Designing a minibinder for ribosomal RNA large subunit methyltransferase H

The target was ribosomal RNA large subunit methyltransferase H from the Parcubacteria group.

Target sequence: MKTVYIRTIGRLPEPWQREAESMYSARLKPFTKLEIVELPEGQKGSAKPNAEATKKAEAASLLRGVRDDAVVVALDETGTEMNSVAFSKNLSEWSGRRPVIFLIGGSWGLHQDVKKRANVSLSFGIMTLPHGLARIVLLEQLYRACMIEAGKTYHK

Starting binder: DDDDDDDDDEEDFRRALRIFLLLIEVAFRLFADAPPGEYGRAERIFQKMREEILEMFEEYLRRRF

Every structure and every binding outcome described here was predicted by computer, and none was measured.

1. The first mutant carried p.Met56Val in the binder's second helix, where methionine had rested against the target's Leu129, Pro130 and Leu133. It was a better predicted binder and became the running best. Val56 kept Pro130 and reached Met127, while the binder's Ile53 took up the contact with Leu133. The compact, branched valine may have let this end of the helix settle more comfortably against the target's loop.

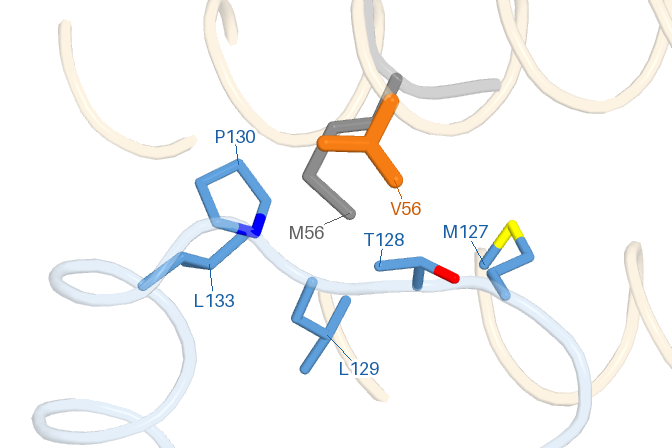
Close-up of p.Met56Val near target Met127, Leu129, Pro130 and Leu133, with the old side chain gray, the new one orange and the target's residues blue. Throughout, dashed lines are the polar contacts of just the one model drawn; the description keeps to bonds found in a majority of the models.

2. Next came p.Ile45Phe and p.Lys48Arg, both in the second helix. Ile45 had touched the target's Glu19 and Ala20, and Lys48 had lain against its Trp16. The result was a much poorer predicted binder, with no reliable placement on the target. A phenyl ring may have been too bulky against the target's helix, though the arginine could also have been responsible.

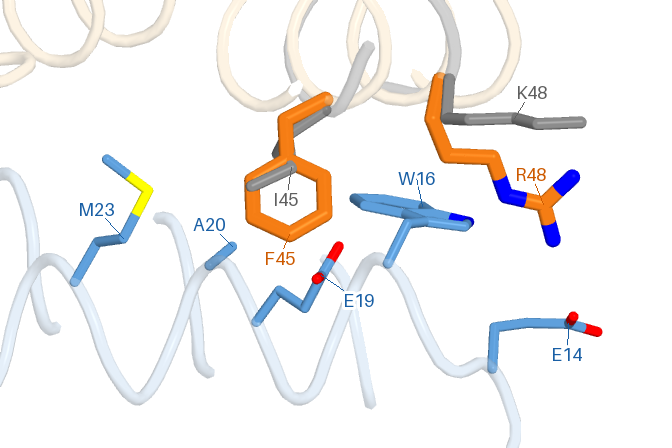
Substitutions p.Ile45Phe and p.Lys48Arg laid onto the earlier design's pose, near target Trp16, Glu19 and Ala20.

3. In p.Arg41Trp, tryptophan replaced a second-helix arginine that had leaned on the target's Glu19. This mutant was a far poorer predicted binder, and its position on the target was uncertain. Arginine offers an acidic neighbor a flexible, positively charged partner, a role that a rigid, neutral ring probably could not fill.

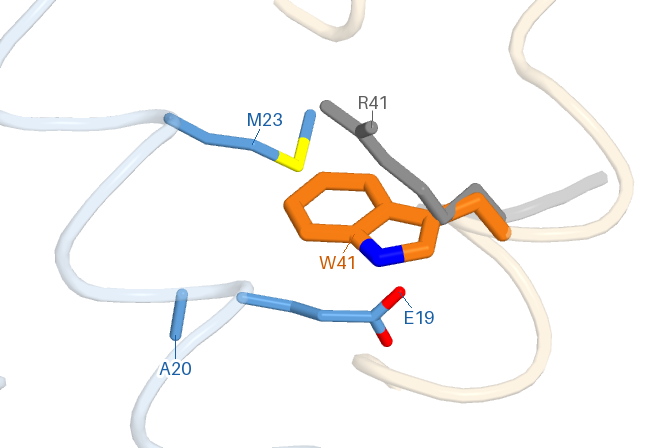
Substitution p.Arg41Trp laid onto the earlier design's pose, near target Glu19, Ala20 and Met23.

4. Further along that helix, p.Phe57Val removed a ring that had contacted the target's Met127. The change made for a poorer predicted binder, without a dependable model of the complex. Aromatic rings pair well with methionine, and valine may have been too short to cover it or to support the binder's own core.

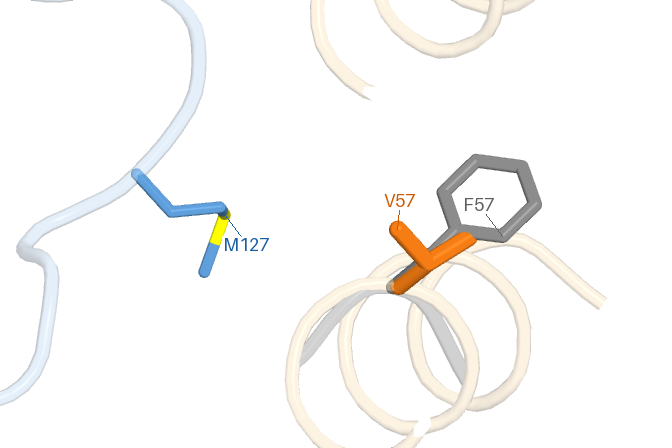
Substitution p.Phe57Val beside target Met127.

5. Met49, in the middle of the second helix, had nestled among the target's Trp16, Leu133 and Ile136. With p.Met49Gln, the design was a much poorer predicted binder and could not be placed with confidence. Glutamine has nearly methionine's reach, but its polar amide was probably costly to bury among these greasy side chains.

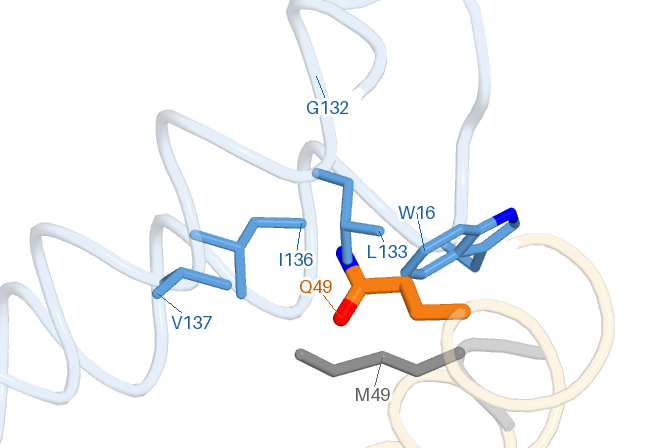
Substitution p.Met49Gln laid onto the earlier design's pose, near target Trp16, Leu133 and Ile136.

6. Near the end of the second helix, p.Tyr60Arg replaced a tyrosine that had covered the target's Ile126 and Met127. A poorer predicted binder resulted, with no trustworthy binding arrangement. These nonpolar loop residues likely suited a broad aromatic face better than a charged chain.

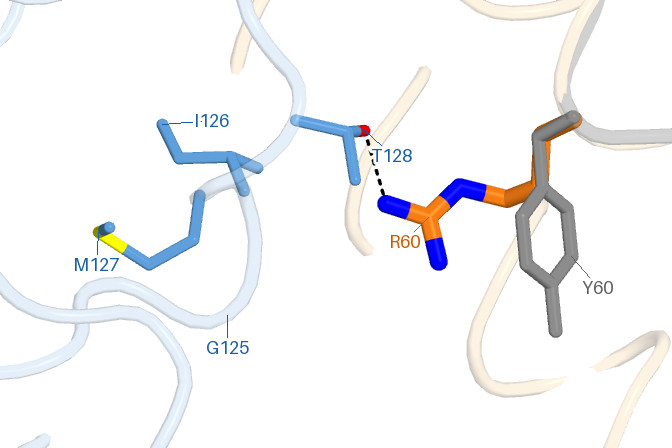
Substitution p.Tyr60Arg near target Ile126 and Met127.

7. The substitution p.Ala42Ile enlarged a residue early in the second helix that had only grazed the target's Met23. The mutant was a far poorer predicted binder, and its docking was unresolved. So light a contact explained little, but isoleucine may have crowded the interface or the space between the binder's helices.

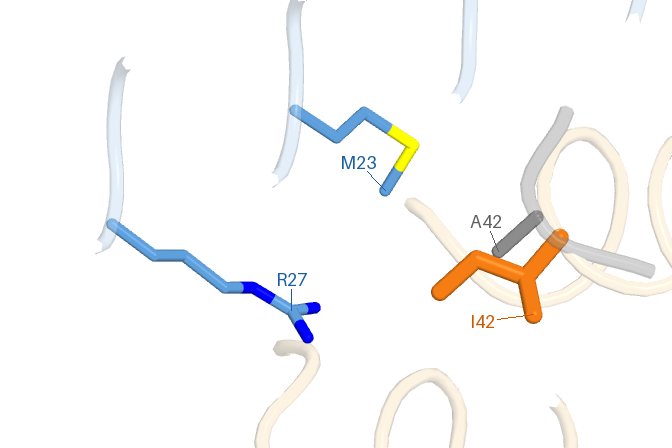
Substitution p.Ala42Ile near target Met23 and Arg27.

8. This mutant combined p.Glu25Leu in the first helix with p.Ala42Gly in the second. Glu25 had formed a salt bridge with the target's Arg144 and touched its Lys156, while Ala42 had brushed its Met23. Together they gave a poorer predicted binder that lacked a convincing fit. Leucine gave up a charge suited to basic neighbors, and glycine tends to loosen helices, so either could have contributed.

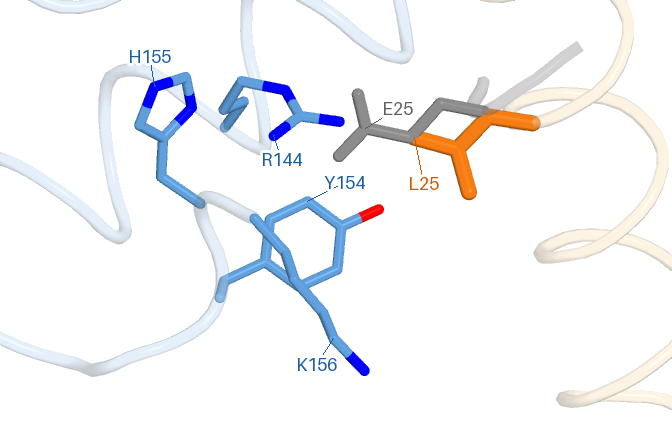
Substitution p.Glu25Leu near target Arg144, Tyr154 and Lys156.

9. With p.Ala42Val, the same alanine at the fringe of the target's Met23 changed alone. This was a much poorer predicted binder, again without a reliable placement. Valine and isoleucine both branch close to the backbone, so they take up room there and favor helices less than alanine does. All the substitutions here were consistent with a need for a small, helix-friendly residue.

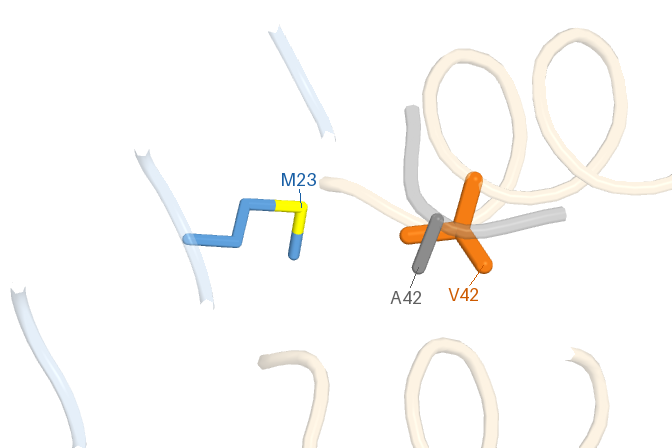
Substitution p.Ala42Val beside target Met23.

10. The substitution p.Met49Leu put another hydrophobic residue at the second-helix site facing the target's Trp16, Leu133 and Ile136. It produced a far poorer predicted binder, whose orientation remained in doubt. Since leucine fared badly just as glutamine had, being nonpolar was apparently not enough. The site probably also needed methionine's slender, flexible shape.

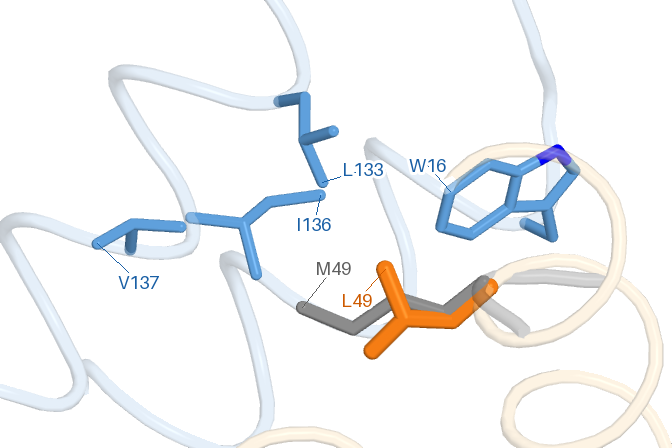
Substitution p.Met49Leu near target Trp16, Leu133, Ile136 and Val137.

11. The substitutions p.Asp33Glu and p.Tyr60Glu came together. Asp33, ending the first helix, had skimmed the target's Arg27 and Tyr154, and Tyr60, in the second, had lain over its Ile126 and Met127. The pair yielded a poorer predicted binder. Glu33 rested on Tyr154, but Glu60 kept only Met127. The binder's Leu23 also lost the target's Val137, and its Phe57 lost Met127. Thinner hydrophobic packing was a plausible cause, although neither substitution was tested alone.

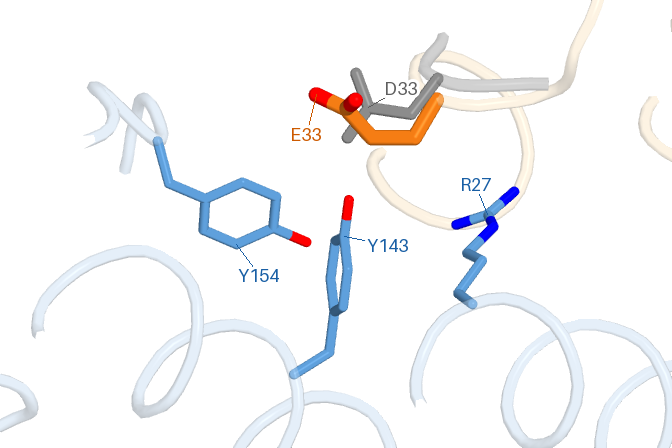
Substitution p.Asp33Glu near target Arg27, Tyr143 and Tyr154.

12. Aromatic rings arrived through p.Ala34Phe and p.Met49Tyr. Ala34, in the loop between the binder's helices, had made slight contact with the target's Arg27, while Met49 had sat against its Trp16, Leu133 and Ile136. The mutant was a much poorer predicted binder, with no credible docking. A stiff, wide tyrosine may have fitted badly where methionine could bend, but the loop substitution could have shared the blame.

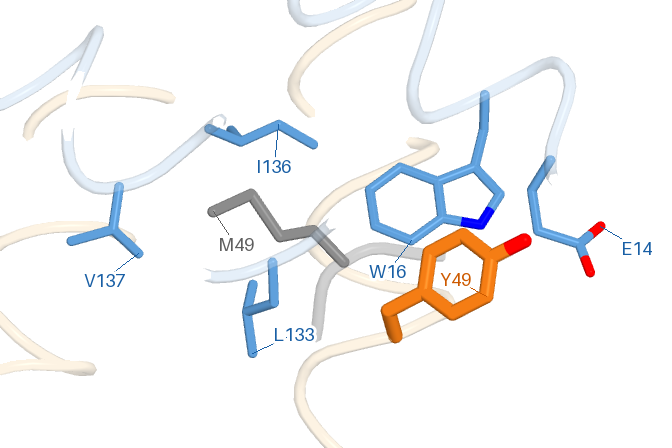
Substitution p.Met49Tyr laid onto the earlier design's pose, near target Trp16, Leu133 and Ile136.

13. In the first helix, p.Arg15Asn replaced an arginine that had paired with the target's Glu81 and touched its Ile126. The mutant was about as good a predicted binder as the running best, and was not kept. Asn15 hardly reached Ile126, but the binder's Arg18 formed a salt bridge with Glu81, which may have made up for the loss.

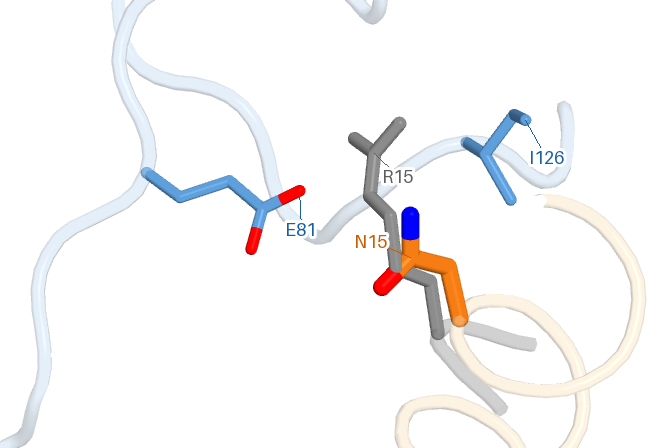
Substitution p.Arg15Asn near target Glu81 and Ile126.

14. One turn along, p.Ile19Gln changed a residue that had pressed against Gly125 and Met127 in the target's loop. This was a far better predicted binder and became the running best. Gln19 kept those contacts, added Phe124, and hydrogen-bonded to the backbone of Phe124, Ile126 and Met127. The binder's Arg29 also came to rest against the target's Arg144. A loop can leave backbone groups free for hydrogen bonding, and glutamine's amide, which both donates and accepts, probably satisfied them as isoleucine could not.

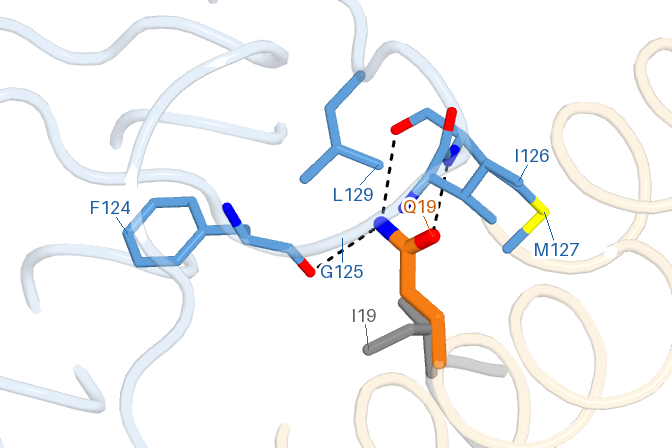
Substitution p.Ile19Gln near target Phe124, Gly125, Ile126 and Met127.

15. The substitution p.Ala16Gly removed a first-helix methyl group that had touched the target's Met127. Neither a better nor a poorer predicted binder emerged, and alanine stayed. Gly16 only brushed Ile126 and Met127. The binder's Gln19 lost its packing against the target's Phe124, and its Arg29 moved from Arg144 to Tyr154. The methyl group apparently contributed little.

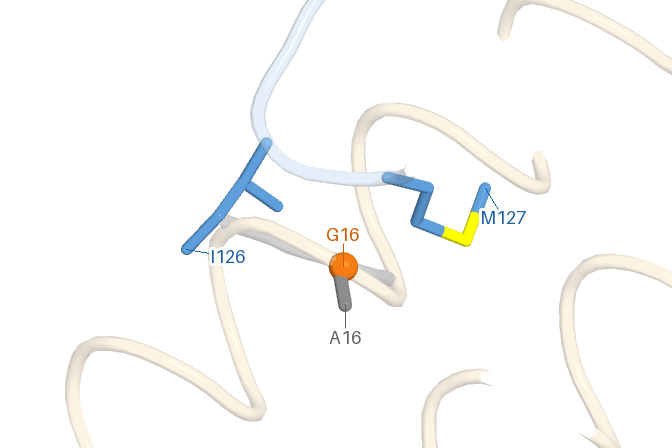
Substitution p.Ala16Gly near target Ile126 and Met127.

16. The next mutant paired p.Glu52Tyr with p.Tyr60Val in the second helix. Glu52 had touched the target's Trp16 and Leu133 and hydrogen-bonded to its Gln17, while Tyr60 had covered its Ile126 and Met127. The combination was a poorer predicted binder. Tyr52 added Pro130 but lost the hydrogen bond, Val60 held only Met127, and the binder's Arg29 left the target's Arg144. Every mutant lacking Tyr60 had fared worse, which suggested that the ring mattered, though this pair could not separate the causes.

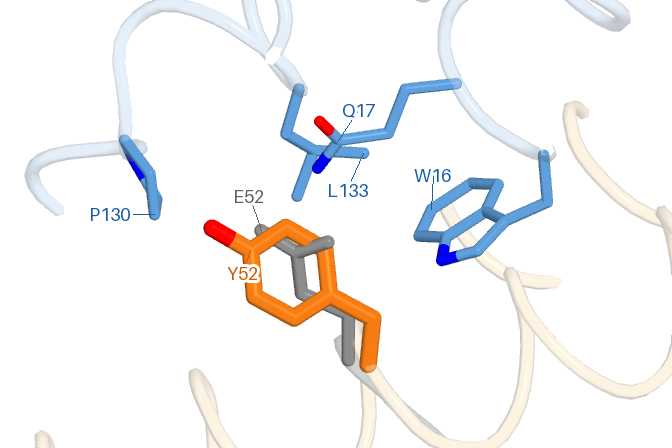
Substitution p.Glu52Tyr near target Trp16, Gln17, Pro130 and Leu133.

17. With p.Glu52Asn, the glutamate that had met the target's Trp16, Gln17 and Leu133 changed on its own. The mutant was a comparable predicted binder and was not carried forward. The shorter Asn52 touched only Trp16, and the binder's Arg29 shifted from the target's Arg144 to Tyr154. The hydrogen bond to Gln17 therefore seemed dispensable, perhaps because water could replace it.

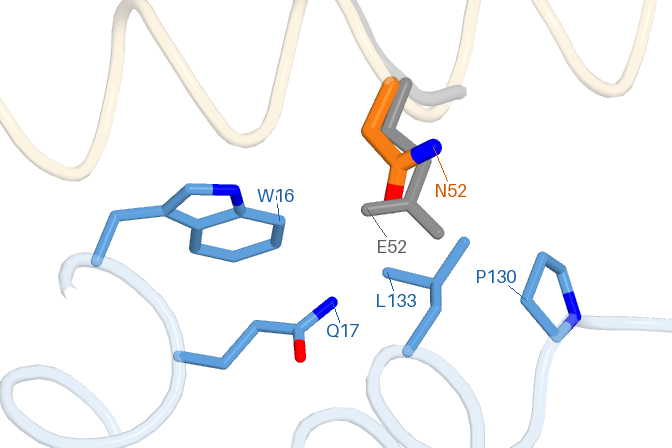
Substitution p.Glu52Asn near target Trp16, Gln17, Pro130 and Leu133.

18. The substitutions p.Val26Met and p.Leu30Phe enlarged neighbors on the first helix. Val26 had touched the target's Val137 and Glu140. Leu30 had contacted its Ala20, Met23 and Tyr24, with backbone hydrogen bonds to Tyr24 and Arg27. The mutant was a better predicted binder and became the running best. Met26 kept valine's partners, while Phe30 lay against Met23, Tyr24 and Arg27 and retained the hydrogen bond to Arg27. Elsewhere, the binder's Leu23 lost the target's Leu129, and its Met49 lost Leu133 and Ile136. The larger side chains may have filled the space between the target's helices well enough to outweigh those losses, but neither could be credited alone.

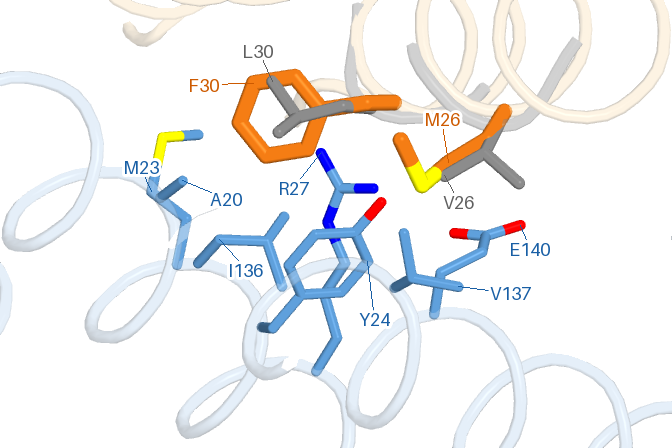
Substitutions p.Val26Met and p.Leu30Phe near target Met23, Tyr24, Arg27, Val137 and Glu140.

The best design overall carried p.Ile19Gln, p.Val26Met, p.Leu30Phe and p.Met56Val. It was a far better predicted binder than the starting design, and its interface was modelled with confidence.

Final binder: DDDDDDDDDEEDFRRALRQFLLLIEMAFRFFADAPPGEYGRAERIFQKMREEILEVFEEYLRRRF

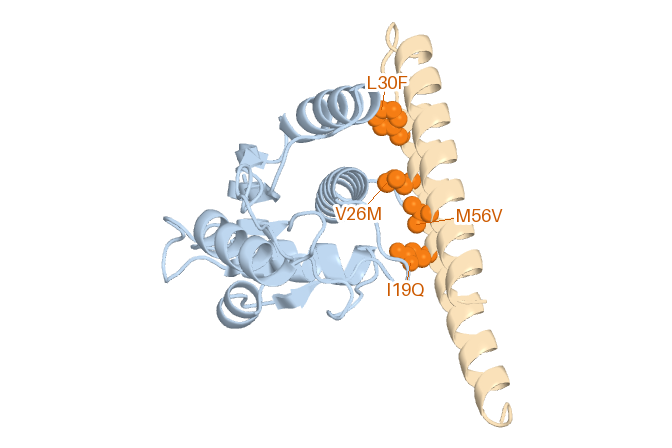
The whole final complex, with the target pale blue, the binder pale orange and the side chains that differ from the start as orange spheres.

For the target's loop from Phe124 to Pro130, the predictions favored a polar anchor with hydrophobic packing around it. Glutamine at binder position 19, hydrogen-bonding to the loop's backbone, gave the largest predicted gain. Around the target's Met127, they favored a compact valine at binder position 56 and aromatic rings at 57 and 60. Shrinking Phe57 or putting a charge in place of Tyr60 was disfavored.

Against the target's helices, the predictions favored methionine at binder position 26 together with phenylalanine at 30, facing the target's Val137 and Glu140 and its Met23, Tyr24 and Arg27, respectively. They also favored keeping the binder's flexible Met49 beside the target's Trp16, avoiding polar or branched replacements, and keeping a small alanine at 42. The binder's Arg41 was best left positively charged opposite the target's Glu19.

The case for retaining the binder's Glu25 opposite the target's Arg144, and its Ile45 and Lys48 along the target's Trp16 to Ala20, was less certain because these changed only in pairs. Binder positions 15, 16 and 52 each accepted a smaller residue with little predicted effect.